Editing an antibody Fv against a carboxymuconolactone decarboxylase-like protein

The target is a bacterial carboxymuconolactone decarboxylase-like domain-containing protein.

Target sequence: MEKGPHYAKGREIRRQLLGERTVERMAQTVYDDPMMNKFGDYASEAVFGMLWGRPGLDLKTRALICVVSDTATHAWPELKIHLRMARNMGWTEEELSEALLHMGGYVGLPSVREGLLVARELFREMREEGEGAAP

Starting binder, with heavy (HC) and light (LC) chains each numbered sequentially: VH: EVKLEESGGGLVQPGGSMKLSCAASGFKFGKIYMDWVRQSPEKGLEWVAEIETKSDNYAIHYAESVKGRFTVSRDDSKSSVYLQMNSLRAEDTGIYYCSGASGDYWGQGTLVTVSA VL: QVVLTQSPGIMSASPGEKVTITCSASSSVSFMYWFQQKPGTSPKLWIYSTSNRESGVPARFRGSGSGTSYSLTISRMEAEDAATYYCQQRSDDSMTFGGGTKLEIK

Predicted starting complex, target first:
């Protein structure tokens, strides 16, 4: 698949959100075959280039929107990725916990409970990475 | 065990040419960005060039100081990356490292001396 | 191109002292990386993504910072920590290194 005009911007934003180390790990484990490469190319351009690259909201705010949307739609693997982006953009563990708790009034406690469990796991993983564990 | 091994360095006169090679093993080479980084007492560590993966259409980036004179390439089937250096100048003197994943892996370096 | 300025260029510390090395960026970056290099060897990744220690790096090392201001701290200097430390930023087309800090043991 040929790269579109927004691919380079999307690639840069994705690196800003995840860091080079994580992007390369995903390239070795998730985006390592033709099917997943097609998806990755599309997402890099259409989502990161065309949506995240828009003015009007900063990357930190956009990351929180994704956390909320993933929790509401039960997209648990994507929630884990977007929580990492949110942490990297400066949201604290406490702030993200409060955001998820707040959603309980609007999307229900079962969704919030599962979202908090995903967050607990991600926060532990990132803490372990900071202590020298392999990502 | 990840290994990167540079070769091809040596003495060359100003205006000359030289080709460096880096052989890699112990990882999925085709999924890793590859870089050349050089080191001199005057400038410390200085990034030279990067070549990305097949999924990024093998995109190439150069430092301004070498643009137009150096060409980076890779051969995924041989797990190798190359640096063709033309129109060499005294300021290109240094130890040239092959680096993977933007600095996660480093070779031992090969010395390039550009001197009359 | 983002210019990284490390401070100090050279410093000495006695065993047990706290050491702080700083890295200032000419424009905001998302992450900072740190490398340790001893004479006659290649650089080794030491801290990645600002605050994560690479495997095998002692717990006394800590990276921190955001925006344009980053630091590497050794809580208690040990003789084996004597080395040159480099900061690095990894943006799309401006990967650059700081000038290095030579850390010596007293």
């Amino acid at each position: 698949m040929e790269k579109g005009p927004h691919y380079a911007k999307g690639r840069e934003i994705r690196r800003q959100l995840l860091g080079e180390r994580t992007v390369e790990r995903m390239a070795q484990t998730v985006y390592d075959d033709p099917m997943m490469n097609k998806f990755g190319d599309y997402a890099s351009e259409a989502v990161f280039g065309m949506l995240w690259g828009r003015p009007g909201l900063d990357l930190k705010t956009r990351a929180l929107i994704c956390v909320v949307s993933d929790t509401a739609t039960h997209a648990w693997p994507e929630l884990k990725i977007h929580l990492r982006m949110a942490r990297n953009m400066g949201w604290t563990e406490e702030e993200l916990s409060e955001a998820l708790l707040h959603m309980g009034g609007y999307v229900g406690l079962p969704s919030v409970r599962e979202g908090l469990l995903v967050a607990r796991e991600l926060f532990r993983e990132m803490r372990e990475e900071g202590e020298g564990a392999a990502p | 065990e990840v290994k990167l091994e540079e070769s091809g360095g040596g003495l060359v006169q100003p205006g000359g040419s030289m080709k460096l090679s880096c052989a890699a093993s112990g990882f999925k080479f085709g999924k890793i960005y590859m870089d050349w980084v050089r080191q001199s007492p005057e400038k410390g560590l200085e990034w030279v060039a990067e070549i990305e993966t097949k999924s990024d259409n093998y995109a190439i980036h150069y430092a301004e100081s070498v643009k137009g004179r150096f060409t980076v390439s890779r051969d995924d089937s041989k797990s190798s990356v190359y640096l063709q250096m033309n129109s060499l100048r005294a300021e290109d003197t240094g130890i040239y490292y092959c680096s993977g994943a933007s600095g996660d892996y480093w070779g031992q370096g090969t010395l390039v001396t550009v001197s009359a | 191109q983002v210019v990284l300025t490390q401070s100090p260029g050279i410093m000495s510390a006695s065993p047990g002292e706290k050491v702080t090395i700083t890295c200032s960026a000419s424009s905001s970056v998302s992450f900072m990386y740190w490398f340790q290099q001893k004479p006659g060897t290649s650089p080794k990744l030491w801290i990645y993504s600002t605050s994560n220690r690479e495997s095998g790096v002692p717990a006394r090392f800590r990276g921190s910072g955001s925006g344009t201001s980053y630091s590497l701290t050794i809580s208690r200097m040990e003789a084996e920590d004597a080395a040159t430390y480099y900061c690095q930023q990894r943006s799309d087309d401006s990967m650059t290194f700081g000038g290095g800090t030579k850390l010596e043991i007293k």

All structures and outcomes here come from computational prediction rather than measurement.

1. Should I worry that HC Ala101Glu with LC Arg90Val might wreck binding? Yes, binding is predicted to worsen. In the starting design, HC Ala101 grazes target Glu24 and LC Arg90 rests against target Glu20. The variant cannot be placed reliably, but adding an acid and removing a base beside these glutamates plausibly makes a poor charge match. The starting sequence remains the working design.

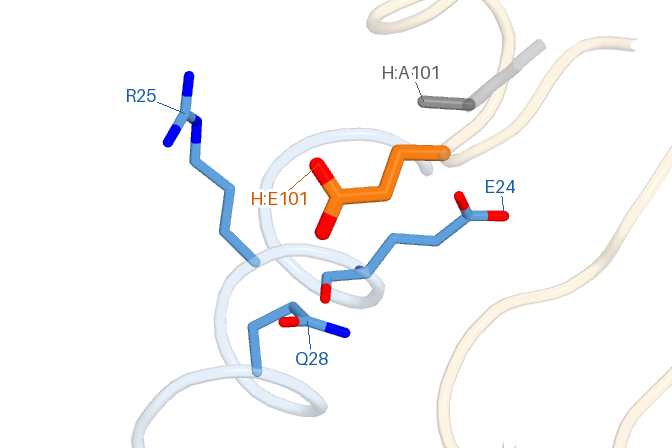
HC Ala101Glu is shown near target Glu24, Arg25 and Gln28, with the old side chain gray, the new one orange and target residues blue. In every panel, a dashed line is a polar contact in that particular model; the text counts only contacts that most of the models share.

2. What do LC Phe31Thr and LC Asp92Tyr do to binding? They are predicted to impair it. LC Phe31 lies against target Gln16, Leu18, Gly19 and Asn88, while LC Asp92 forms salt bridges with target Arg11 and Arg15. The new contacts are uncertain. Threonine may be too small to replace the ring, or tyrosine too bulky at LC 92, and neither edit is kept.

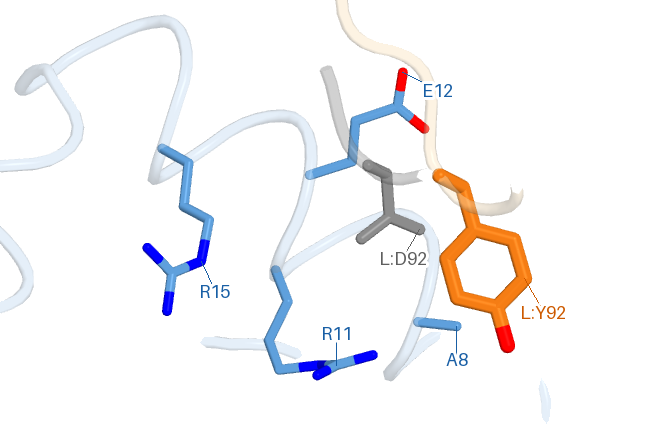
LC Asp92Tyr is shown with target Ala8, Arg11, Glu12 and Arg15.

3. Is binding enhanced by LC Arg53Asn? No, predicted binding is diminished. The arginine, in CDR-L2, lies along target Glu131 and hydrogen bonds to its backbone, while its own backbone pairs with that of target Gly130. No dependable pose emerges for the variant, but a short, neutral asparagine may suit this acidic stretch less than a long, positive side chain. The arginine stays.

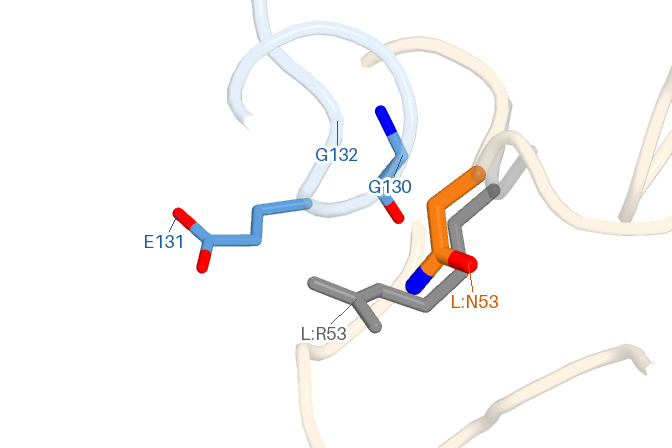
LC Arg53Asn is shown with target Gly130, Glu131 and Gly132.

4. Does HC Lys31Tyr with LC Phe31Leu retain, exceed or fall short of the working design's binding? It falls short in the prediction and is dropped. HC Lys31 touches target Gln28 and Asp32 and hydrogen bonds to the backbone of target Tyr31. The edits remove both its amine and the flat ring at LC 31. Either loss could matter, and there is no trustworthy structure to help distinguish them.

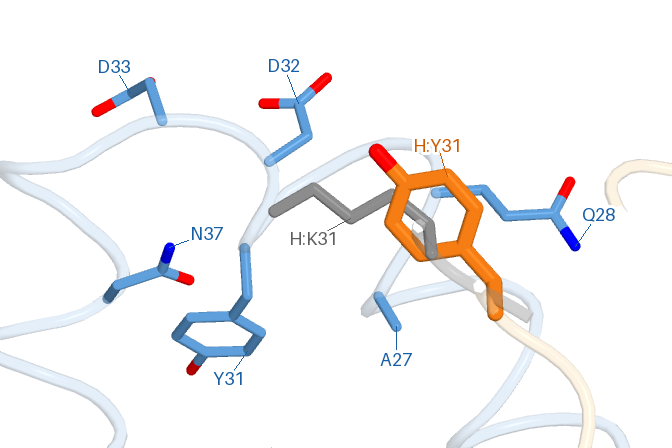
HC Lys31Tyr is shown with target Gln28, Tyr31, Asp32 and Asn37.

5. Does LC Asp92Gly disrupt association with the target? No, association is predicted to improve, and the edit joins the working design. The aspartate, in CDR-L3, pairs with target Arg11 and Arg15 but also presses against the like-charged target Glu12. Glycine gives up the salt bridges and hydrogen bonds to that glutamate through its backbone. Relief from repulsion and crowding seems to outweigh the losses, which include the packing of HC Lys31 on target Asp32 and HC Tyr33 on target Arg11.

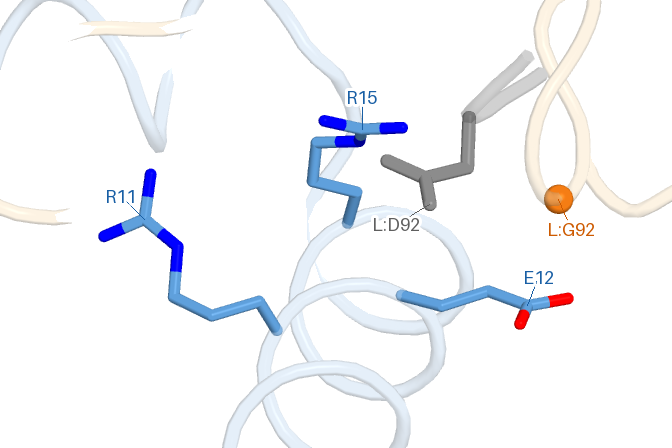
LC Asp92Gly is shown with target Arg11, Glu12 and Arg15.

6. What is the verdict on HC Ile32Arg, HC Asn57Trp, LC Ser30Asn and LC Asn52Tyr? Together they are predicted to be highly detrimental. Beforehand, HC Ile32 meets target Glu24, HC Asn57 brushes target Lys3, and LC Ser30 hydrogen bonds to the backbone of target Gln16. LC Asn52 fits against target Glu129 and Gly130, bonding to the latter's backbone. Every replacement is larger, so crowding is possible, but the new arrangement is unresolved. None is kept.

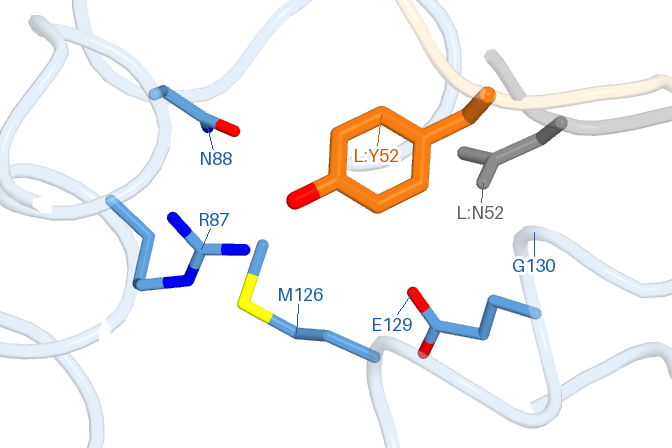
LC Asn52Tyr is shown with target Asn88, Met126, Glu129 and Gly130.

7. Is there reason to fear that HC Asp104Leu with LC Arg90Ser will spoil binding? Yes, binding is predicted to be far worse, so the pair is discarded. Leucine cannot make the salt bridge between HC Asp104 and target Arg21, and serine lacks the reach and charge of LC Arg90 beside target Glu20. The variant has no reliable pose, but leaving these neighbouring charges with fewer partners is a likely cost.

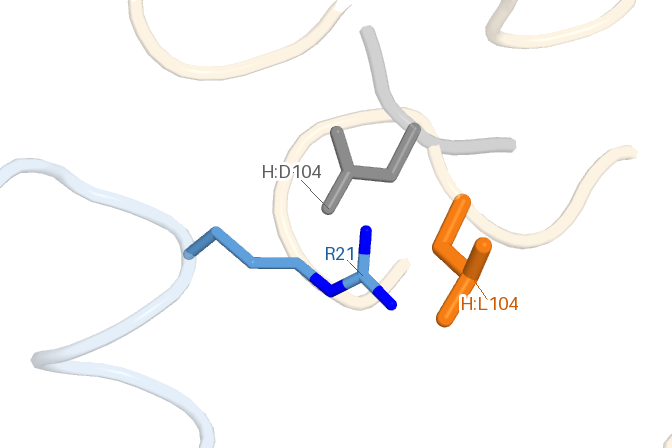
HC Asp104Leu is shown with target Arg21.

8. How do LC Phe31Leu and LC Arg53Phe affect binding? They severely impair predicted binding, and the working design stands. One removes the ring lying over target Gln16 and Gly19, and the other removes the positive charge beside target Glu131. Where the new side chains settle is unclear. The result agrees with earlier rounds at these positions, though it does not show each edit's share.

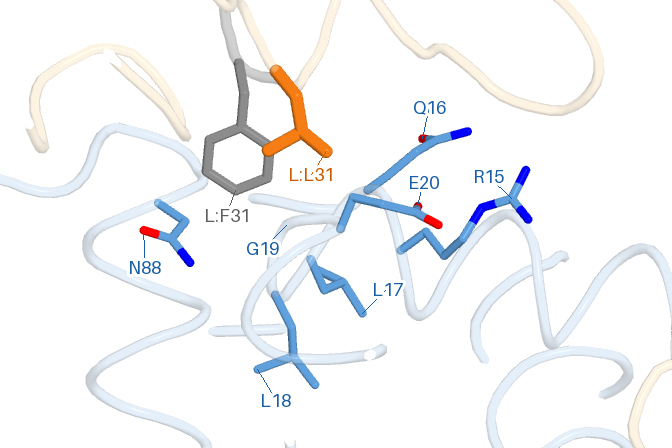
LC Phe31Leu is laid onto the earlier design's pose, near target Gln16, Leu18, Gly19 and Asn88.

9. Do HC Glu52Leu and LC Phe31Tyr enhance binding? Yes, modelled binding is enhanced, and both are carried forward. HC Glu52 has no stable contact in the working design, whereas leucine packs against target Arg11. LC Tyr31 keeps a ring on target Gln16 and Gly19 and adds a hydrogen bond to the former's backbone, giving up target Leu18 and Asn88. Elsewhere, HC Lys31 gains a hydrogen bond to target Asn37 and HC Tyr33 loses one to target Arg11. Either edit could supply the benefit.

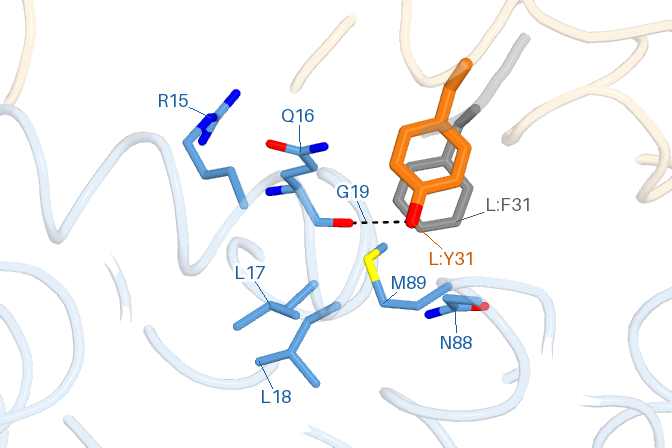
LC Phe31Tyr is shown with target Gln16, Leu18, Gly19 and Asn88.

10. With HC Tyr33Lys, HC Asp56Glu, HC Asn57Asp and LC Asp93Ser, does binding match, exceed or trail the working design's? It is predicted to trail far behind, and the set is dropped. HC Tyr33 leans on target Arg15, and HC Asp56 bonds to target Tyr7 and Arg11, while the other edited residues make little or no steady contact. Lysine may repel the arginines, or the longer glutamate may misplace its charge, but the variant's structure is too uncertain to tell.

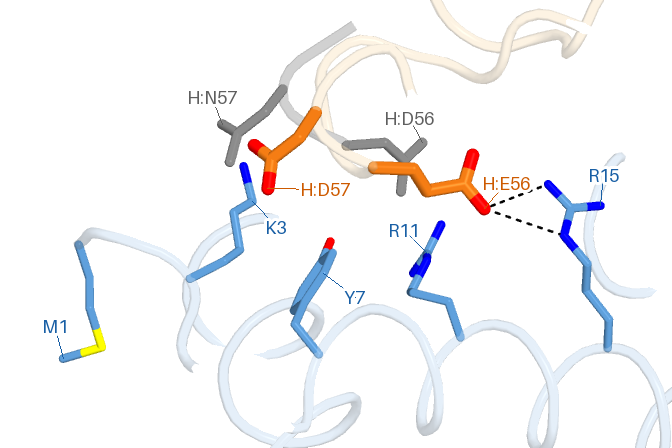
HC Asp56Glu and HC Asn57Asp are shown with target Lys3, Tyr7, Arg11 and Arg15.

11. Do HC Tyr33Lys and LC Glu54Arg disrupt association? Yes, the prediction is a severe disruption. Lysine replaces the ring against target Arg15, and LC Glu54, which forms a salt bridge with target Arg21, has its charge reversed. Both edits put positive charge near a target arginine, so repulsion is a reasonable inference, although the variant cannot be positioned with confidence. Neither is kept.

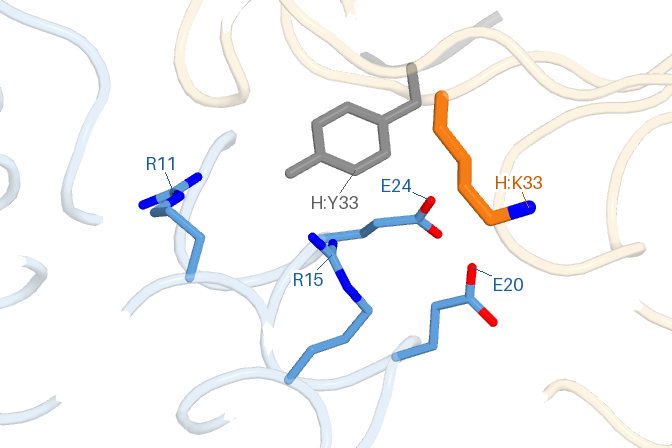
HC Tyr33Lys is shown with target Arg11, Arg15, Glu20 and Glu24.

12. What is the verdict on HC Ile32Val with LC Ser30Tyr? The pair is predicted to be beneficial and enters the working design. Valine preserves isoleucine's contact with target Gln28. LC Ser30 only skims target Gln16 at this stage, whereas tyrosine both lies against it and hydrogen bonds to it. The longer reach of tyrosine may explain the gain, though the edits are not tested separately.

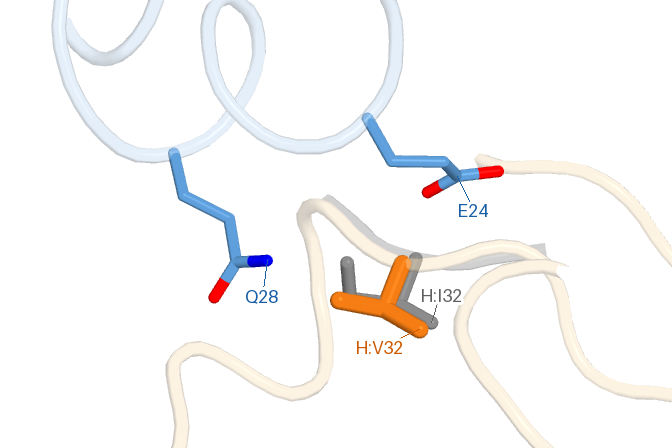
HC Ile32Val is shown with target Glu24 and Gln28.

13. Should I be concerned that LC Ser51Tyr might harm binding? Yes, binding is predicted to worsen greatly, so serine stays. Both residues make only glancing contact with target Gly130. However, the backbone hydrogen bond between LC Arg53 and that glycine disappears, while HC Asp104 gains packing on target Arg21. The bulky ring may unsettle CDR-L2, but these modest changes do not fully explain so large a drop.

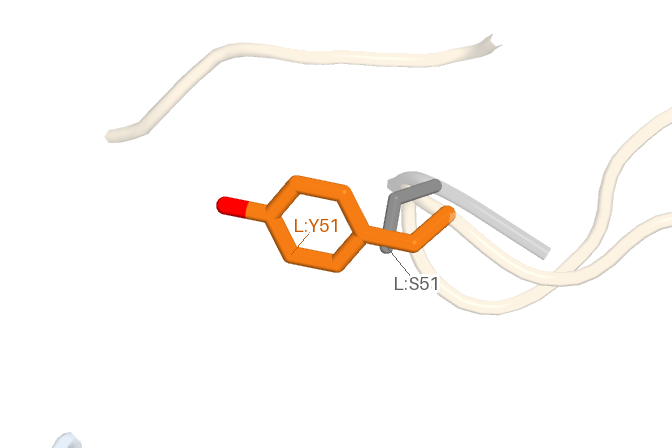
LC Ser51Tyr is shown with no target residue close enough to draw.

14. What happens to binding with HC Ser102Val and LC Arg53Lys? It is predicted to strengthen, and both edits are adopted. Valine, in CDR-H3, loses serine's hydrogen bond to target Glu20 but still rests against it. Lysine keeps the backbone pairing with target Gly130 and forms a salt bridge with target Glu131. HC Tyr33 also gains a hydrogen bond to target Arg15, while HC Val32 leaves target Gln28. The new charge pair plausibly helps, though its effect is not isolated.

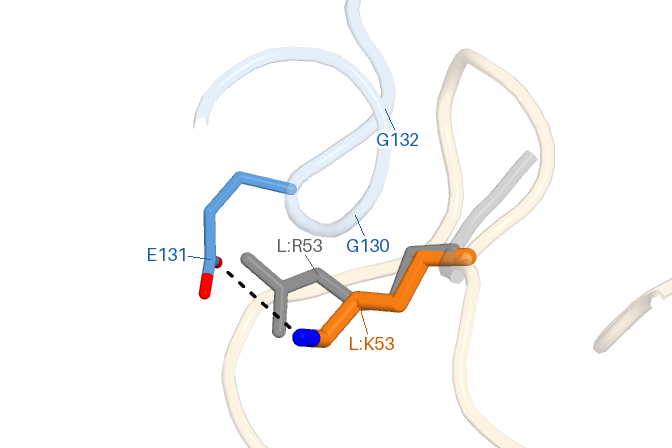
LC Arg53Lys is shown with target Gly130, Glu131 and Gly132.

15. Is binding enhanced by HC Tyr33Arg with LC Gly92Pro? No, computed binding is sharply diminished, and the pair is rejected. HC Tyr33 hydrogen bonds to target Arg11 and Arg15, whereas arginine forms a salt bridge with target Glu20 and touches target Glu24. Proline packs against target Glu12, which glycine only brushes here. Meanwhile, HC Leu52, Ser55 and Asp56 lose contacts with target Arg11, Lys3 and Tyr7, respectively. The new contacts apparently fail to repay this loosening of CDR-H2.

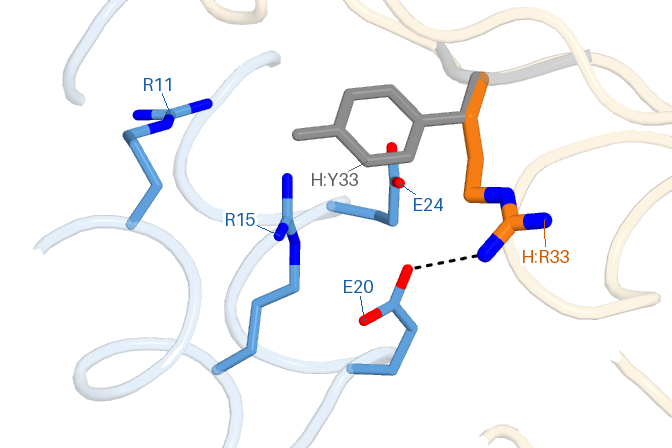
HC Tyr33Arg is shown with target Arg11, Arg15, Glu20 and Glu24.

16. Does combining HC Phe27Leu, HC Tyr33Asn, HC Ser55His and HC Tyr105Val retain, exceed or fall short of the working design's binding? It is predicted to exceed it, and all are kept. HC His55 retains serine's backbone hydrogen bond to target Lys3, loses the one to target Tyr7, and newly touches target Asn37 and bonds to target Asp41. HC Asn33 exchanges tyrosine's bonds to target Arg11 and Arg15 for a backbone bond to target Glu24. HC 27 and 105 lose faint contacts with target Gln28, and HC Lys31 gives up its hydrogen bonds to target Tyr31 and Asn37. Histidine's added reach may help, but the credit belongs to the set.

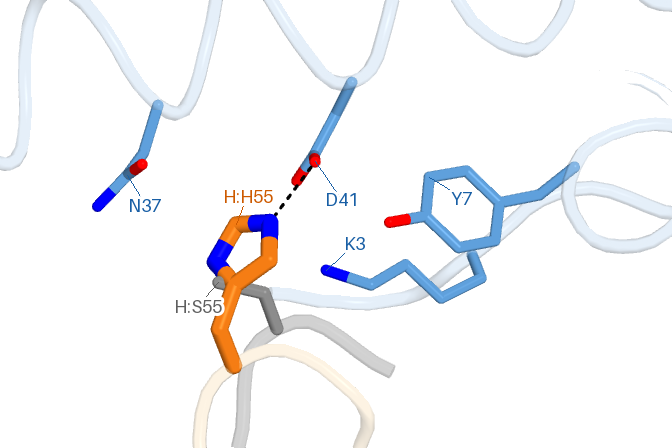
HC Ser55His is shown with target Lys3, Tyr7, Asn37 and Asp41.

The working design after round 16 is the best overall, with a confidently modelled interface and far better predicted binding than the start. It carries HC Phe27Leu, Ile32Val, Tyr33Asn, Glu52Leu, Ser55His, Ser102Val and Tyr105Val, along with LC Ser30Tyr, Phe31Tyr, Arg53Lys and Asp92Gly.

Final design: VH: EVKLEESGGGLVQPGGSMKLSCAASGLKFGKVNMDWVRQSPEKGLEWVAEILTKHDNYAIHYAESVKGRFTVSRDDSKSSVYLQMNSLRAEDTGIYYCSGAVGDVWGQGTLVTVSA VL: QVVLTQSPGIMSASPGEKVTITCSASSSVYYMYWFQQKPGTSPKLWIYSTSNKESGVPARFRGSGSGTSYSLTISRMEAEDAATYYCQQRSGDSMTFGGGTKLEIK

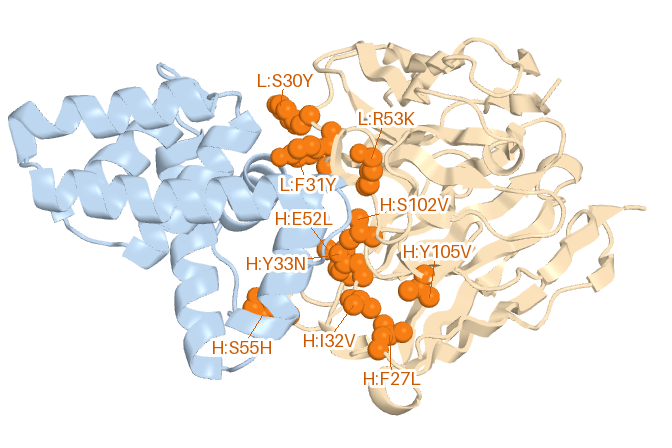
The final complex is shown with the target pale blue, the binder pale orange and side chains that differ from the start as orange spheres.

So what does this target want from a binder? The predictions favor complementary charges around target Glu20 and Arg21. Acids at HC 104 and LC 54 pair with the arginine, LC Arg90 pairs with the glutamate, and HC Val102 packs against both. They also favor tyrosines at LC 30 and 31 over target Gln16, and a long, positive side chain at LC 53 beside target Glu131. At LC 92 they favor glycine, which offers its backbone to target Glu12 and Arg15.

In CDR-H2, the favored design keeps HC Asp56 for target Tyr7 and Arg11 and uses HC His55 to reach target Asp41. In CDR-H1, it has HC Lys31 against target Gln28 and Asp32, and compact, neutral residues at HC 32 and 33 against target Glu24.

The predictions disfavor positive charge at HC 33 or LC 54, loss of the ring at LC 31, neutral replacements at LC 53 or 90, and tyrosine at LC 51. Only LC Asp92Gly, LC Arg53Asn and LC Ser51Tyr are tested alone, so the other preferences are inferred from edits made together.